A helical minibinder against a DUF2059 domain protein

The starting design is a 64-residue minibinder whose two helices lie against a helical face of a DUF2059 domain-containing protein from Hyphomicrobiales. All structures here are computed, so every effect on binding is a prediction and none is a measurement.

Target sequence: MSAKLTSLFVSLFLSAGTVLASSAYSQNADHTAAAKKAMAATRATDSFDLILPNSALQLKNQLSANNPDKSDEIDVIVDEEALALAVRRGDLENAAAKLFINAFSLEELKKITEFFSTEVGQKYLVATPGLARQLGKAARIWGTGIQRDLGRNSSKKLDELLKN

Starting binder: DAERELLEVELEDHYRYLRVLRALYVQALRERGDSPHQRARIDRVEAMMEEVERKMEALREALA

The two are predicted to dock like this:
Amino acid sequence: MSAKLTSLFVSLFLSAGTVLASSAYSQNADHTAAAKKAMAATRATDSFDLILPNSALQLKNQLSANNPDKSDEIDVIVDEEALALAVRRGDLENAAAKLFINAFSLEELKKITEFFSTEVGQKYLVATPGLARQLGKAARIWGTGIQRDLGRNSSKKLDELLKN
Amino acid sequence: DAERELLEVELEDHYRYLRVLRALYVQALRERGDSPHQRARIDRVEAMMEEVERKMEALREALA
């Protein structure tokens, strides 16, 4: 009698563990999909598309500099290998998605996607790099003037203090 | 049966692959030379892009 009841409790715990594991897997998949949608809407990884082409060009230049008589053959080799590696872009997107699920909840990712899928959301993404450069220029101009006046005014006050 | 989210992820993966192919295509068009290698490279990238685009269209239809 006792051994049968012990076996029943162990089976119940195993069944409960299976249900919890299945639920966690489904939520993780939803979270990852939401992350990838938010990454697309925010253009978070768009610039990474240039890593492979830029690396291939840089490698061709390096190899040709060391092997000037083989430039044509080097171009063929590097261009072919770059094309073969292009399919690996998905690995980077998956790595980026893991960073997003660690930073944002499922609900937050949905809200991010919702806003940045709007016309004003996209305009914000497109406009802000140029605005950041212009704001940086304005801040440097202001900072130069402030630094000059702060230095001059402070030195004048210090000189007055040091006089009898 | 088929999970919609899995198909959407697959579509996104193909889109990211296509974007890298497009970047390689633009680079190929900007590089100097009309060698047989350069012409073959451009044609090959175009063919690869077309294949990915066909796969993406099939996925969009499955999601419709």

The first helix supplies most of the contacts. Its acidic residues Glu8 and Asp13 pair with target Lys37 and Lys36, while Arg16 and Arg19 reach the acidic region around target Asp46. Tyr17, Val20, Ala23 and Leu24 cover a largely nonpolar patch that includes target Pro53, Leu83 and Ala86. The second helix meets target Val76, Asp79 and Leu83. Each mutant is made from, and compared with, the best design so far, called the template. Substitutions always refer to the binder.

Arg44 to Thr, in the second helix, is predicted to be harmless but no help. Arginine only grazes target Glu80 and Leu83, and threonine still grazes Leu83, so there seems to be little to lose.

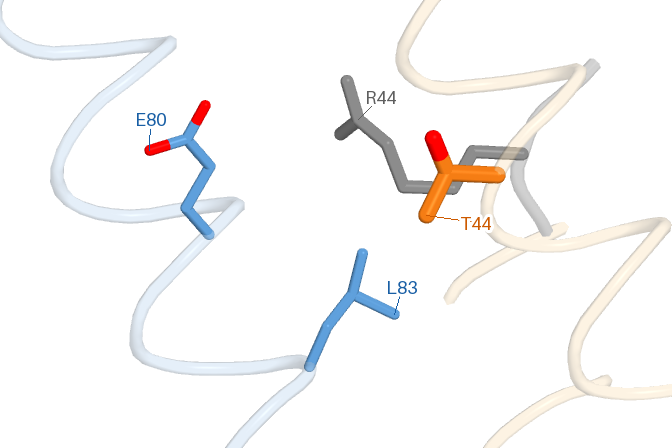
Arg44 to Thr beside target Glu80 and Leu83, with the old side chain in gray, the new one in orange and target residues in blue. Only one of the repeated predictions is pictured each time, with dashes for its possible hydrogen bonds; some don't hold up in repeat predictions, and the text doesn't count them.

With His37 to Gly, the modelled interface deteriorates. Histidine rests against target Val76, whereas glycine makes no lasting contact, and binder Val20 also loses touch with target Leu52. The missing side chain is a likely cause, and glycine may loosen the second helix as well.

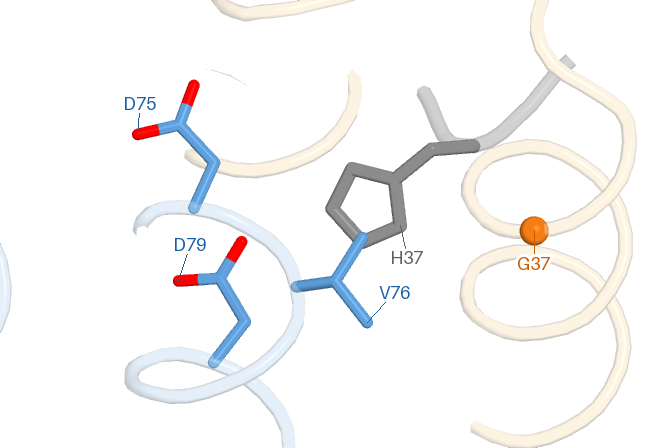
His37 to Gly, with target Asp75, Val76 and Asp79.

Arg16 to His is predicted to bind better and becomes the template. Arginine forms salt bridges with target Asp46 and Glu93, but brings its positive charge close to target Arg89. Histidine gives up those bridges while staying against Arg89 and Glu93, and binder Glu12 gains a bridge to target Lys36. A shorter, mostly neutral side chain probably suits this mix of charges because it avoids the repulsion.

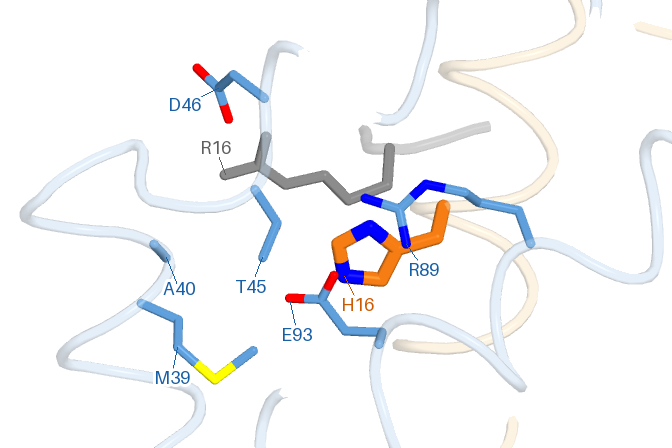
Arg16 to His, with target Asp46, Arg89 and Glu93 among its neighbours.

Glu57 to Val together with Arg60 to Lys leaves predicted binding about level. Neither second-helix position holds a steady contact with the target, before or after. The binder shifts and trades some contacts along its first helix, to no net advantage.

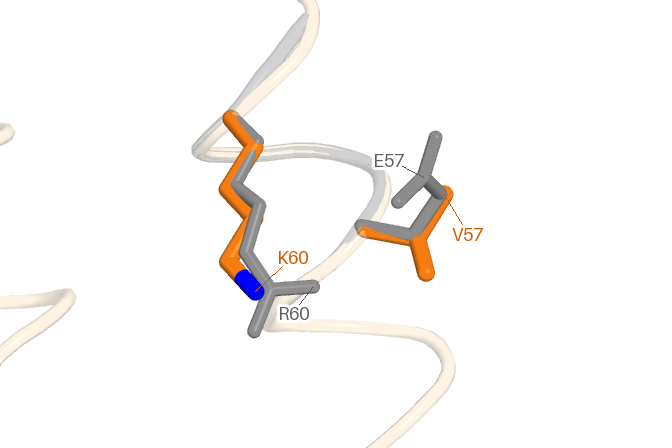
Glu57 to Val and Arg60 to Lys, with the old binder laid onto the new pose and no target residue near enough to draw.

Asp1 to Asn with Leu24 to Phe also makes little difference to the prediction. Position 1 stays clear of the target. Phenylalanine keeps leucine's contacts with target Pro53, Ala82 and Leu83 and adds Leu52, while binder His37 lets go of target Asp79. The nonpolar patch appears to have room for the ring, but the pair is not kept.

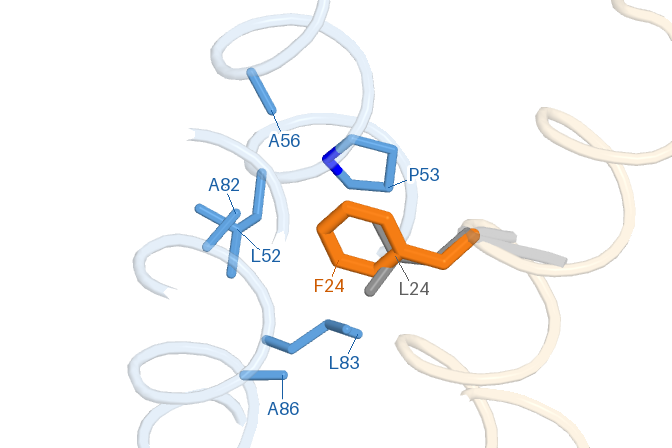
Leu24 to Phe among target Leu52, Pro53, Ala82 and Leu83.

With Glu5 to Asp, the modelled interface improves, and this mutant is the new template. Glutamate hydrogen-bonds to target Tyr25, whereas the shorter aspartate forms a salt bridge with target Lys37. The binder shifts, Glu8 also pairs with Lys37, and Glu12 moves from target Lys36 to Ala40. The gain plausibly comes from anchoring the start of the helix on Lys37, though the wider resettling may contribute.

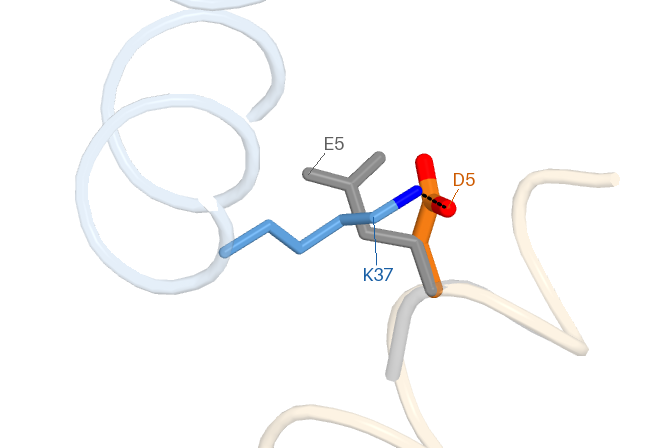
Glu5 to Asp beside target Lys37, with the old binder laid onto the new pose.

His16 to Arg is predicted to be harmful. In the current template, histidine lies against target Asp46 and hydrogen-bonds to Asp49 and Arg89. Arginine replaces those bonds with salt bridges to Asp46 and Glu93 and again puts a like charge beside Arg89. Binder Glu12 and Tyr15 also lose their hold on target Arg43. Salt bridges alone do not seem to make up for a poor fit here.

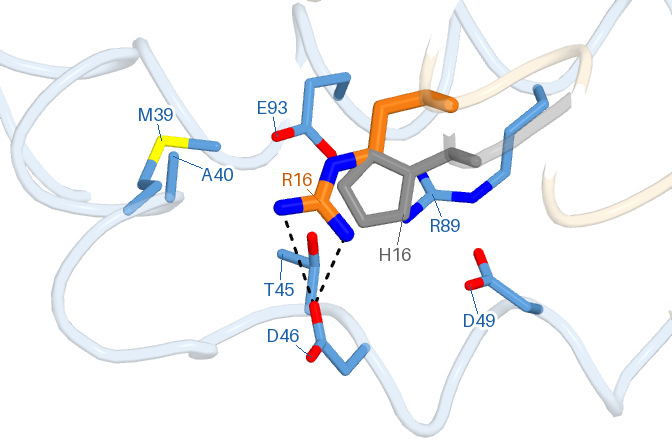
His16 to Arg, with target Asp46, Asp49, Arg89 and Glu93.

The mutant combining Val20 to Tyr and His37 to Ile is predicted to bind worse. Valine sits among target Asp49, Pro53, Ala86 and Arg89. Tyrosine leaves Asp49 and Arg89 and reaches over to hydrogen-bond with the backbone of Ala82 and Leu83, while binder Tyr17 and Leu24 lose contact with target Val87 and Ala82, respectively. Isoleucine at 37 exchanges target Val76 for Asp72 and Glu73. Crowding by the ring or a nonpolar group among acids could be responsible, and the effects cannot be separated.

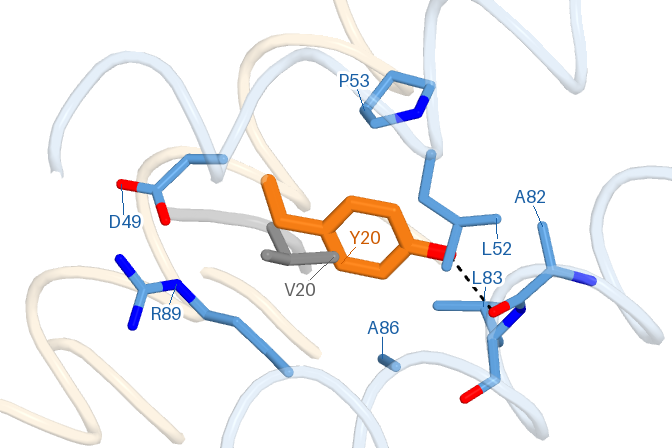
Val20 to Tyr, with target Asp49, Pro53, Ala82, Leu83 and Ala86.

With Ala28 to Arg, the modelled interface deteriorates sharply. Alanine, late in the first helix, only brushes target Asp79. Arginine ends up near the positive charge of target Lys60, and the binder shifts, breaking the salt bridges from its Glu8 and Glu12 to target Lys37 and Arg43. Repulsion and the side chain's length may together unseat the helix.

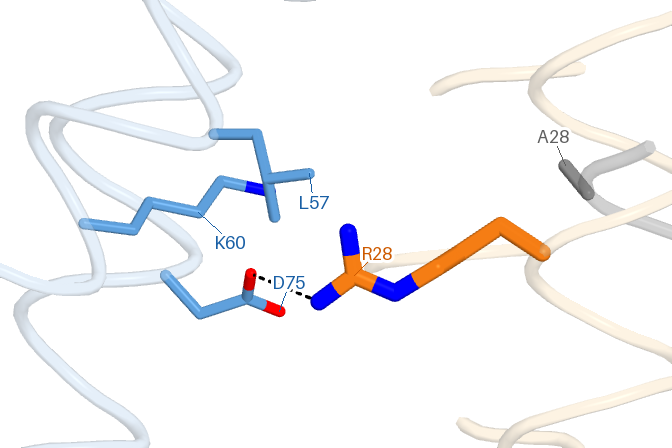
Ala28 to Arg near target Leu57, Lys60 and Asp75, with the old binder laid onto the new pose.

Glu12 to Gln is predicted to be neutral. Glutamine keeps the contact with target Ala40 but gives up both a salt bridge to Arg43 and an unfavorable approach to Asp46. These changes may roughly cancel.

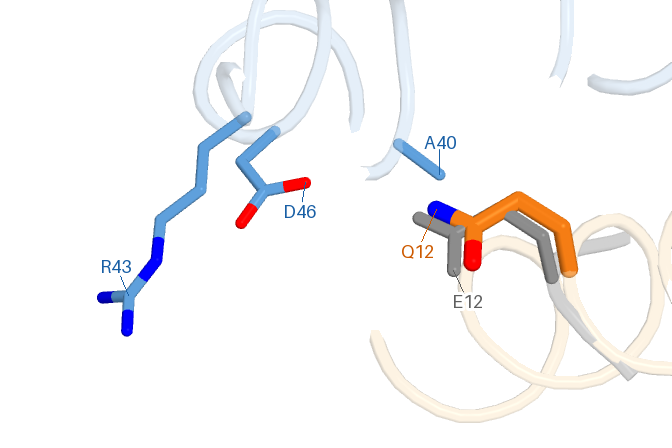
Glu12 to Gln, with target Ala40, Arg43 and Asp46.

Val9 to Ile has no appreciable effect on predicted binding. Valine leans on target Lys36, and isoleucine reaches Ala33 too. Either branched side chain appears adequate near this end of the interface.

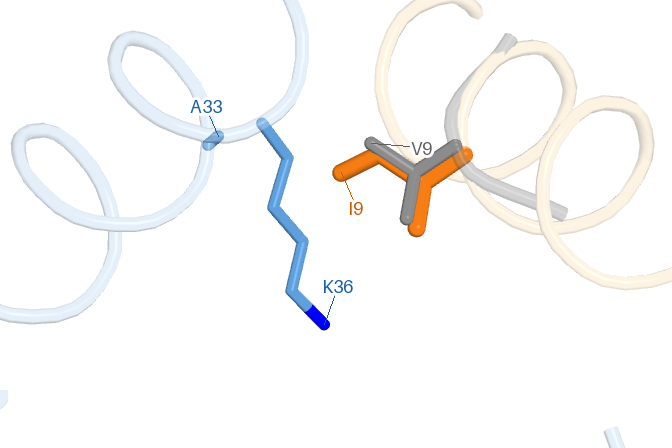
Val9 to Ile beside target Ala33 and Lys36.

For Tyr15 to Trp, the modelled interface holds steady. Tyrosine lies against target Arg43 and Asp46 and hydrogen-bonds to the latter, while tryptophan retains only the contact with Asp46. That hydrogen bond therefore looks dispensable.

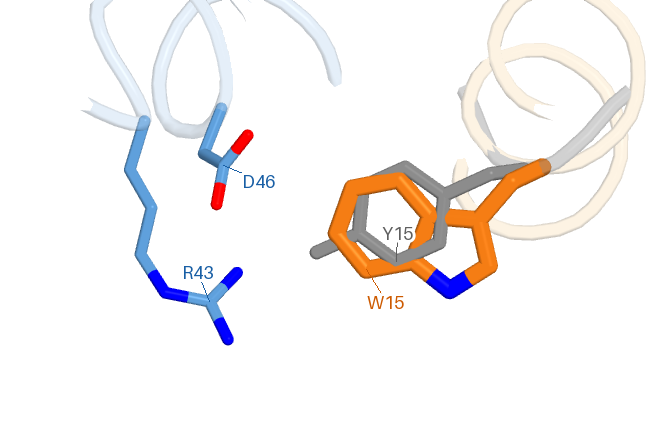
Tyr15 to Trp beside target Arg43 and Asp46.

Ala28 to Ile together with Arg41 to Asn is predicted to be helpful, and both pass into the template. Isoleucine turns alanine's slight touch on target Asp79 into firm contact without adding charge. On the second helix, asparagine gives up arginine's salt bridge to Asp79, but hydrogen-bonds to the backbone of target Val76 and lies against Asp79, Glu80 and Leu83. Binder Arg32 and His37 now reach target Asp72, and Gln38 reaches Asp75. This end of the binder seems to sit more snugly, although neither substitution can be credited alone.

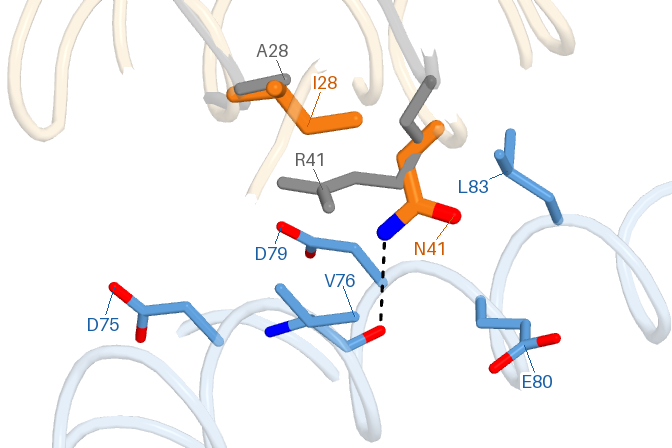
Arg41 to Asn and Ala28 to Ile, with target Val76, Asp79, Glu80 and Leu83.

Restoring two arginines, through His16 to Arg and Asn41 to Arg, gives a mutant predicted to bind worse. Arg16 bridges to target Asp46 and Asp49 but again sits close to Arg89. Arg41 regains its bridge to target Asp79 while losing the backbone bond to Val76 and the contacts with Glu80 and Leu83. Since Arg16 is unfavorable by itself, the result does not establish a separate cost for Arg41.

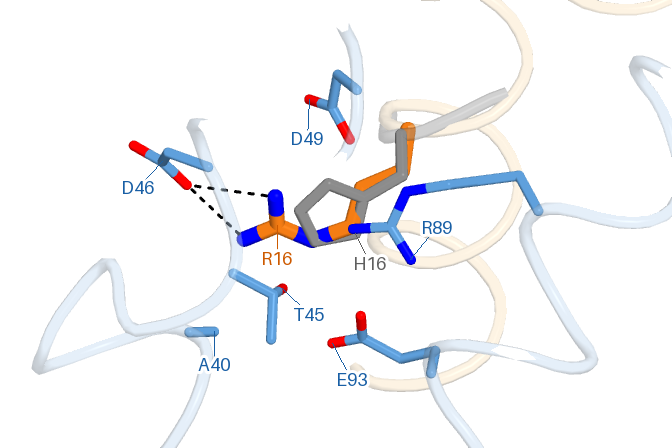
His16 to Arg, with target Asp46, Asp49, Arg89 and Glu93.

Glu12 to Asn leaves the modelled interface about as good as the template's. Asparagine loses the salt bridge to target Arg43, escapes the repulsion from Asp46, and only skims Ala40 and Glu93. As with glutamine, removing the charge seems to be an even trade.

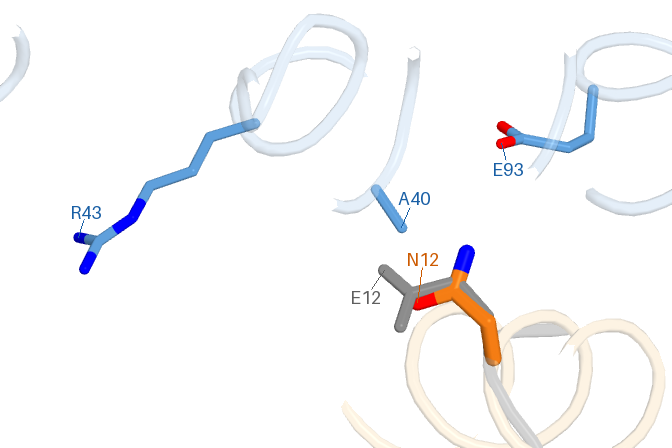
Glu12 to Asn, with target Ala40, Arg43 and Glu93.

Ala23 to Ser is predicted to be harmless. Both small side chains rest on target Pro53, which suggests that this spot tolerates a hydroxyl group.

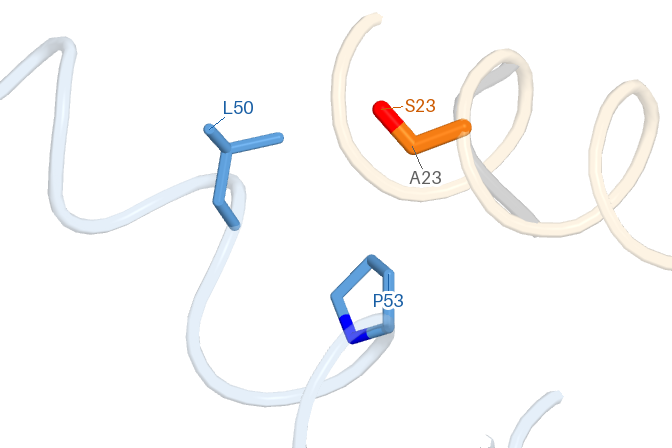
Ala23 to Ser beside target Leu50 and Pro53.

With Glu31 to Val, predicted binding is essentially unchanged. Glutamate, at the end of the first helix, pairs with target Lys60 but lies near the acids Asp75 and Asp79. Valine simply touches Asp75, so the lost attraction may be offset by the relieved repulsion.

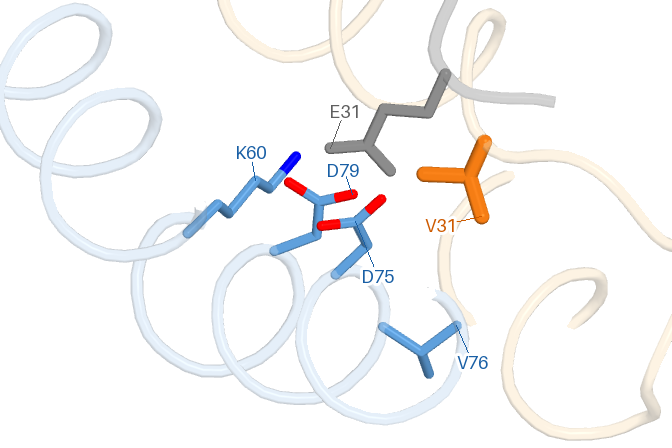
Glu31 to Val near target Lys60, Asp75 and Asp79, with the old binder laid onto the new pose.

Arg19 to Asp with Gln38 to Arg is predicted to bind about as well as the template. Position 19 loses a hydrogen bond to the backbone of target Asp46, and its salt bridge with Asp49 becomes a like-charge pairing. Position 38 loses its contact with target Asp75 and its hydrogen bond to Asp79, keeping only a faint touch on Val76. The contacts do not explain why this costs so little.

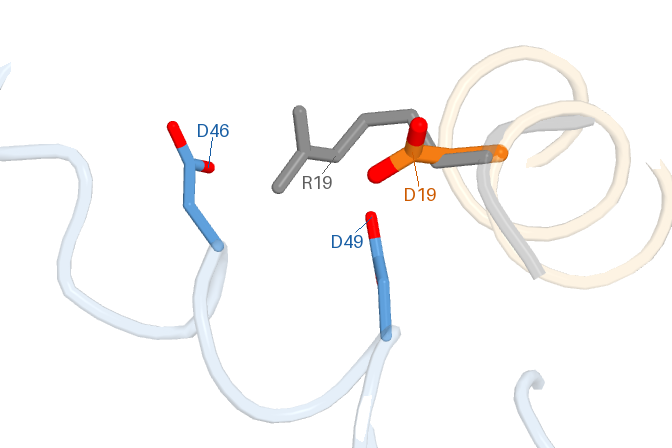
Arg19 to Asp beside target Asp46 and Asp49.

Glu31 to Arg is predicted to be neither helpful nor harmful. Arginine trades glutamate's bridge to target Lys60 for one to Asp72, and lies along Asp75 and Val76. Binder Arg32 loses its own bridge to Asp72, so the new arginine may merely take over an existing interaction.

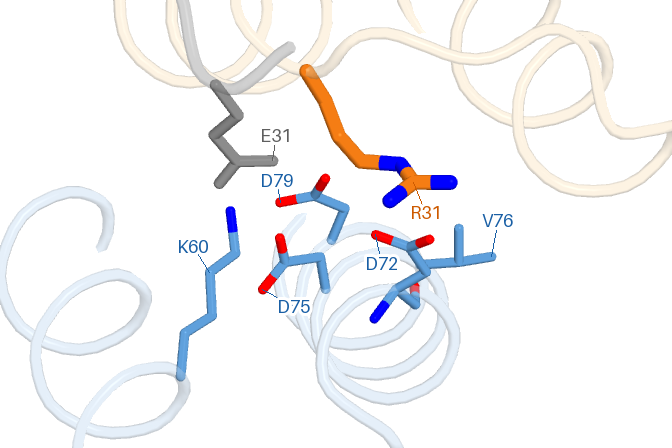
Glu31 to Arg, with target Lys60, Asp72, Asp75 and Val76.

The best design overall carries Glu5 to Asp, Arg16 to His, Ala28 to Ile and Arg41 to Asn. It is predicted to bind far better than the starting design, and its interface is modelled with confidence.

Final binder: DAERDLLEVELEDHYHYLRVLRALYVQILRERGDSPHQRANIDRVEAMMEEVERKMEALREALA

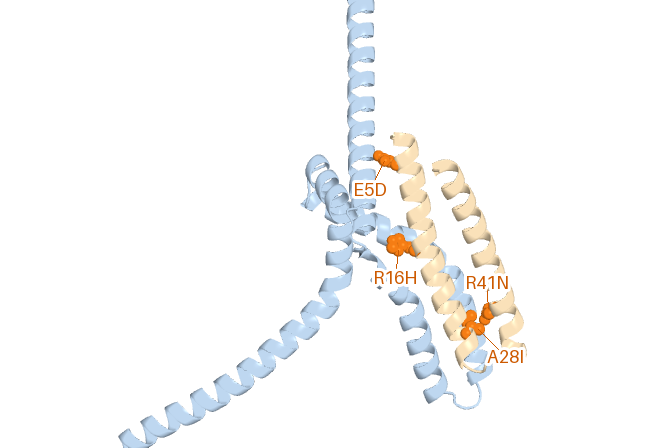
The final complex, with the target in pale blue, the binder in pale orange and the side chains that differ from the start as orange spheres.

The predictions favor a binder that covers the target's Pro53, Leu83 and Ala86 patch with nonpolar side chains, here Tyr17, Val20, Ala23 and Leu24, backed by Val45 and Met48. Around that core, they favor aspartate at binder position 5 to meet target Lys37, and histidine at 16 between target Asp49 and Arg89. Near target Val76 and Asp79, they favor Ile28 and Asn41 as a pair, with His37 retained. Binder positions 9, 12, 15, 23, 31 and 44 accept the alternatives tried without predicted gain.

The choices to avoid are arginine at 16 and especially at 28, where it meets a positive target residue, along with glycine at 37 and the combination of Tyr20 and Ile37. On this surface of closely mixed charges, the models often prefer a compact, uncharged side chain that fits to a long one that offers a salt bridge.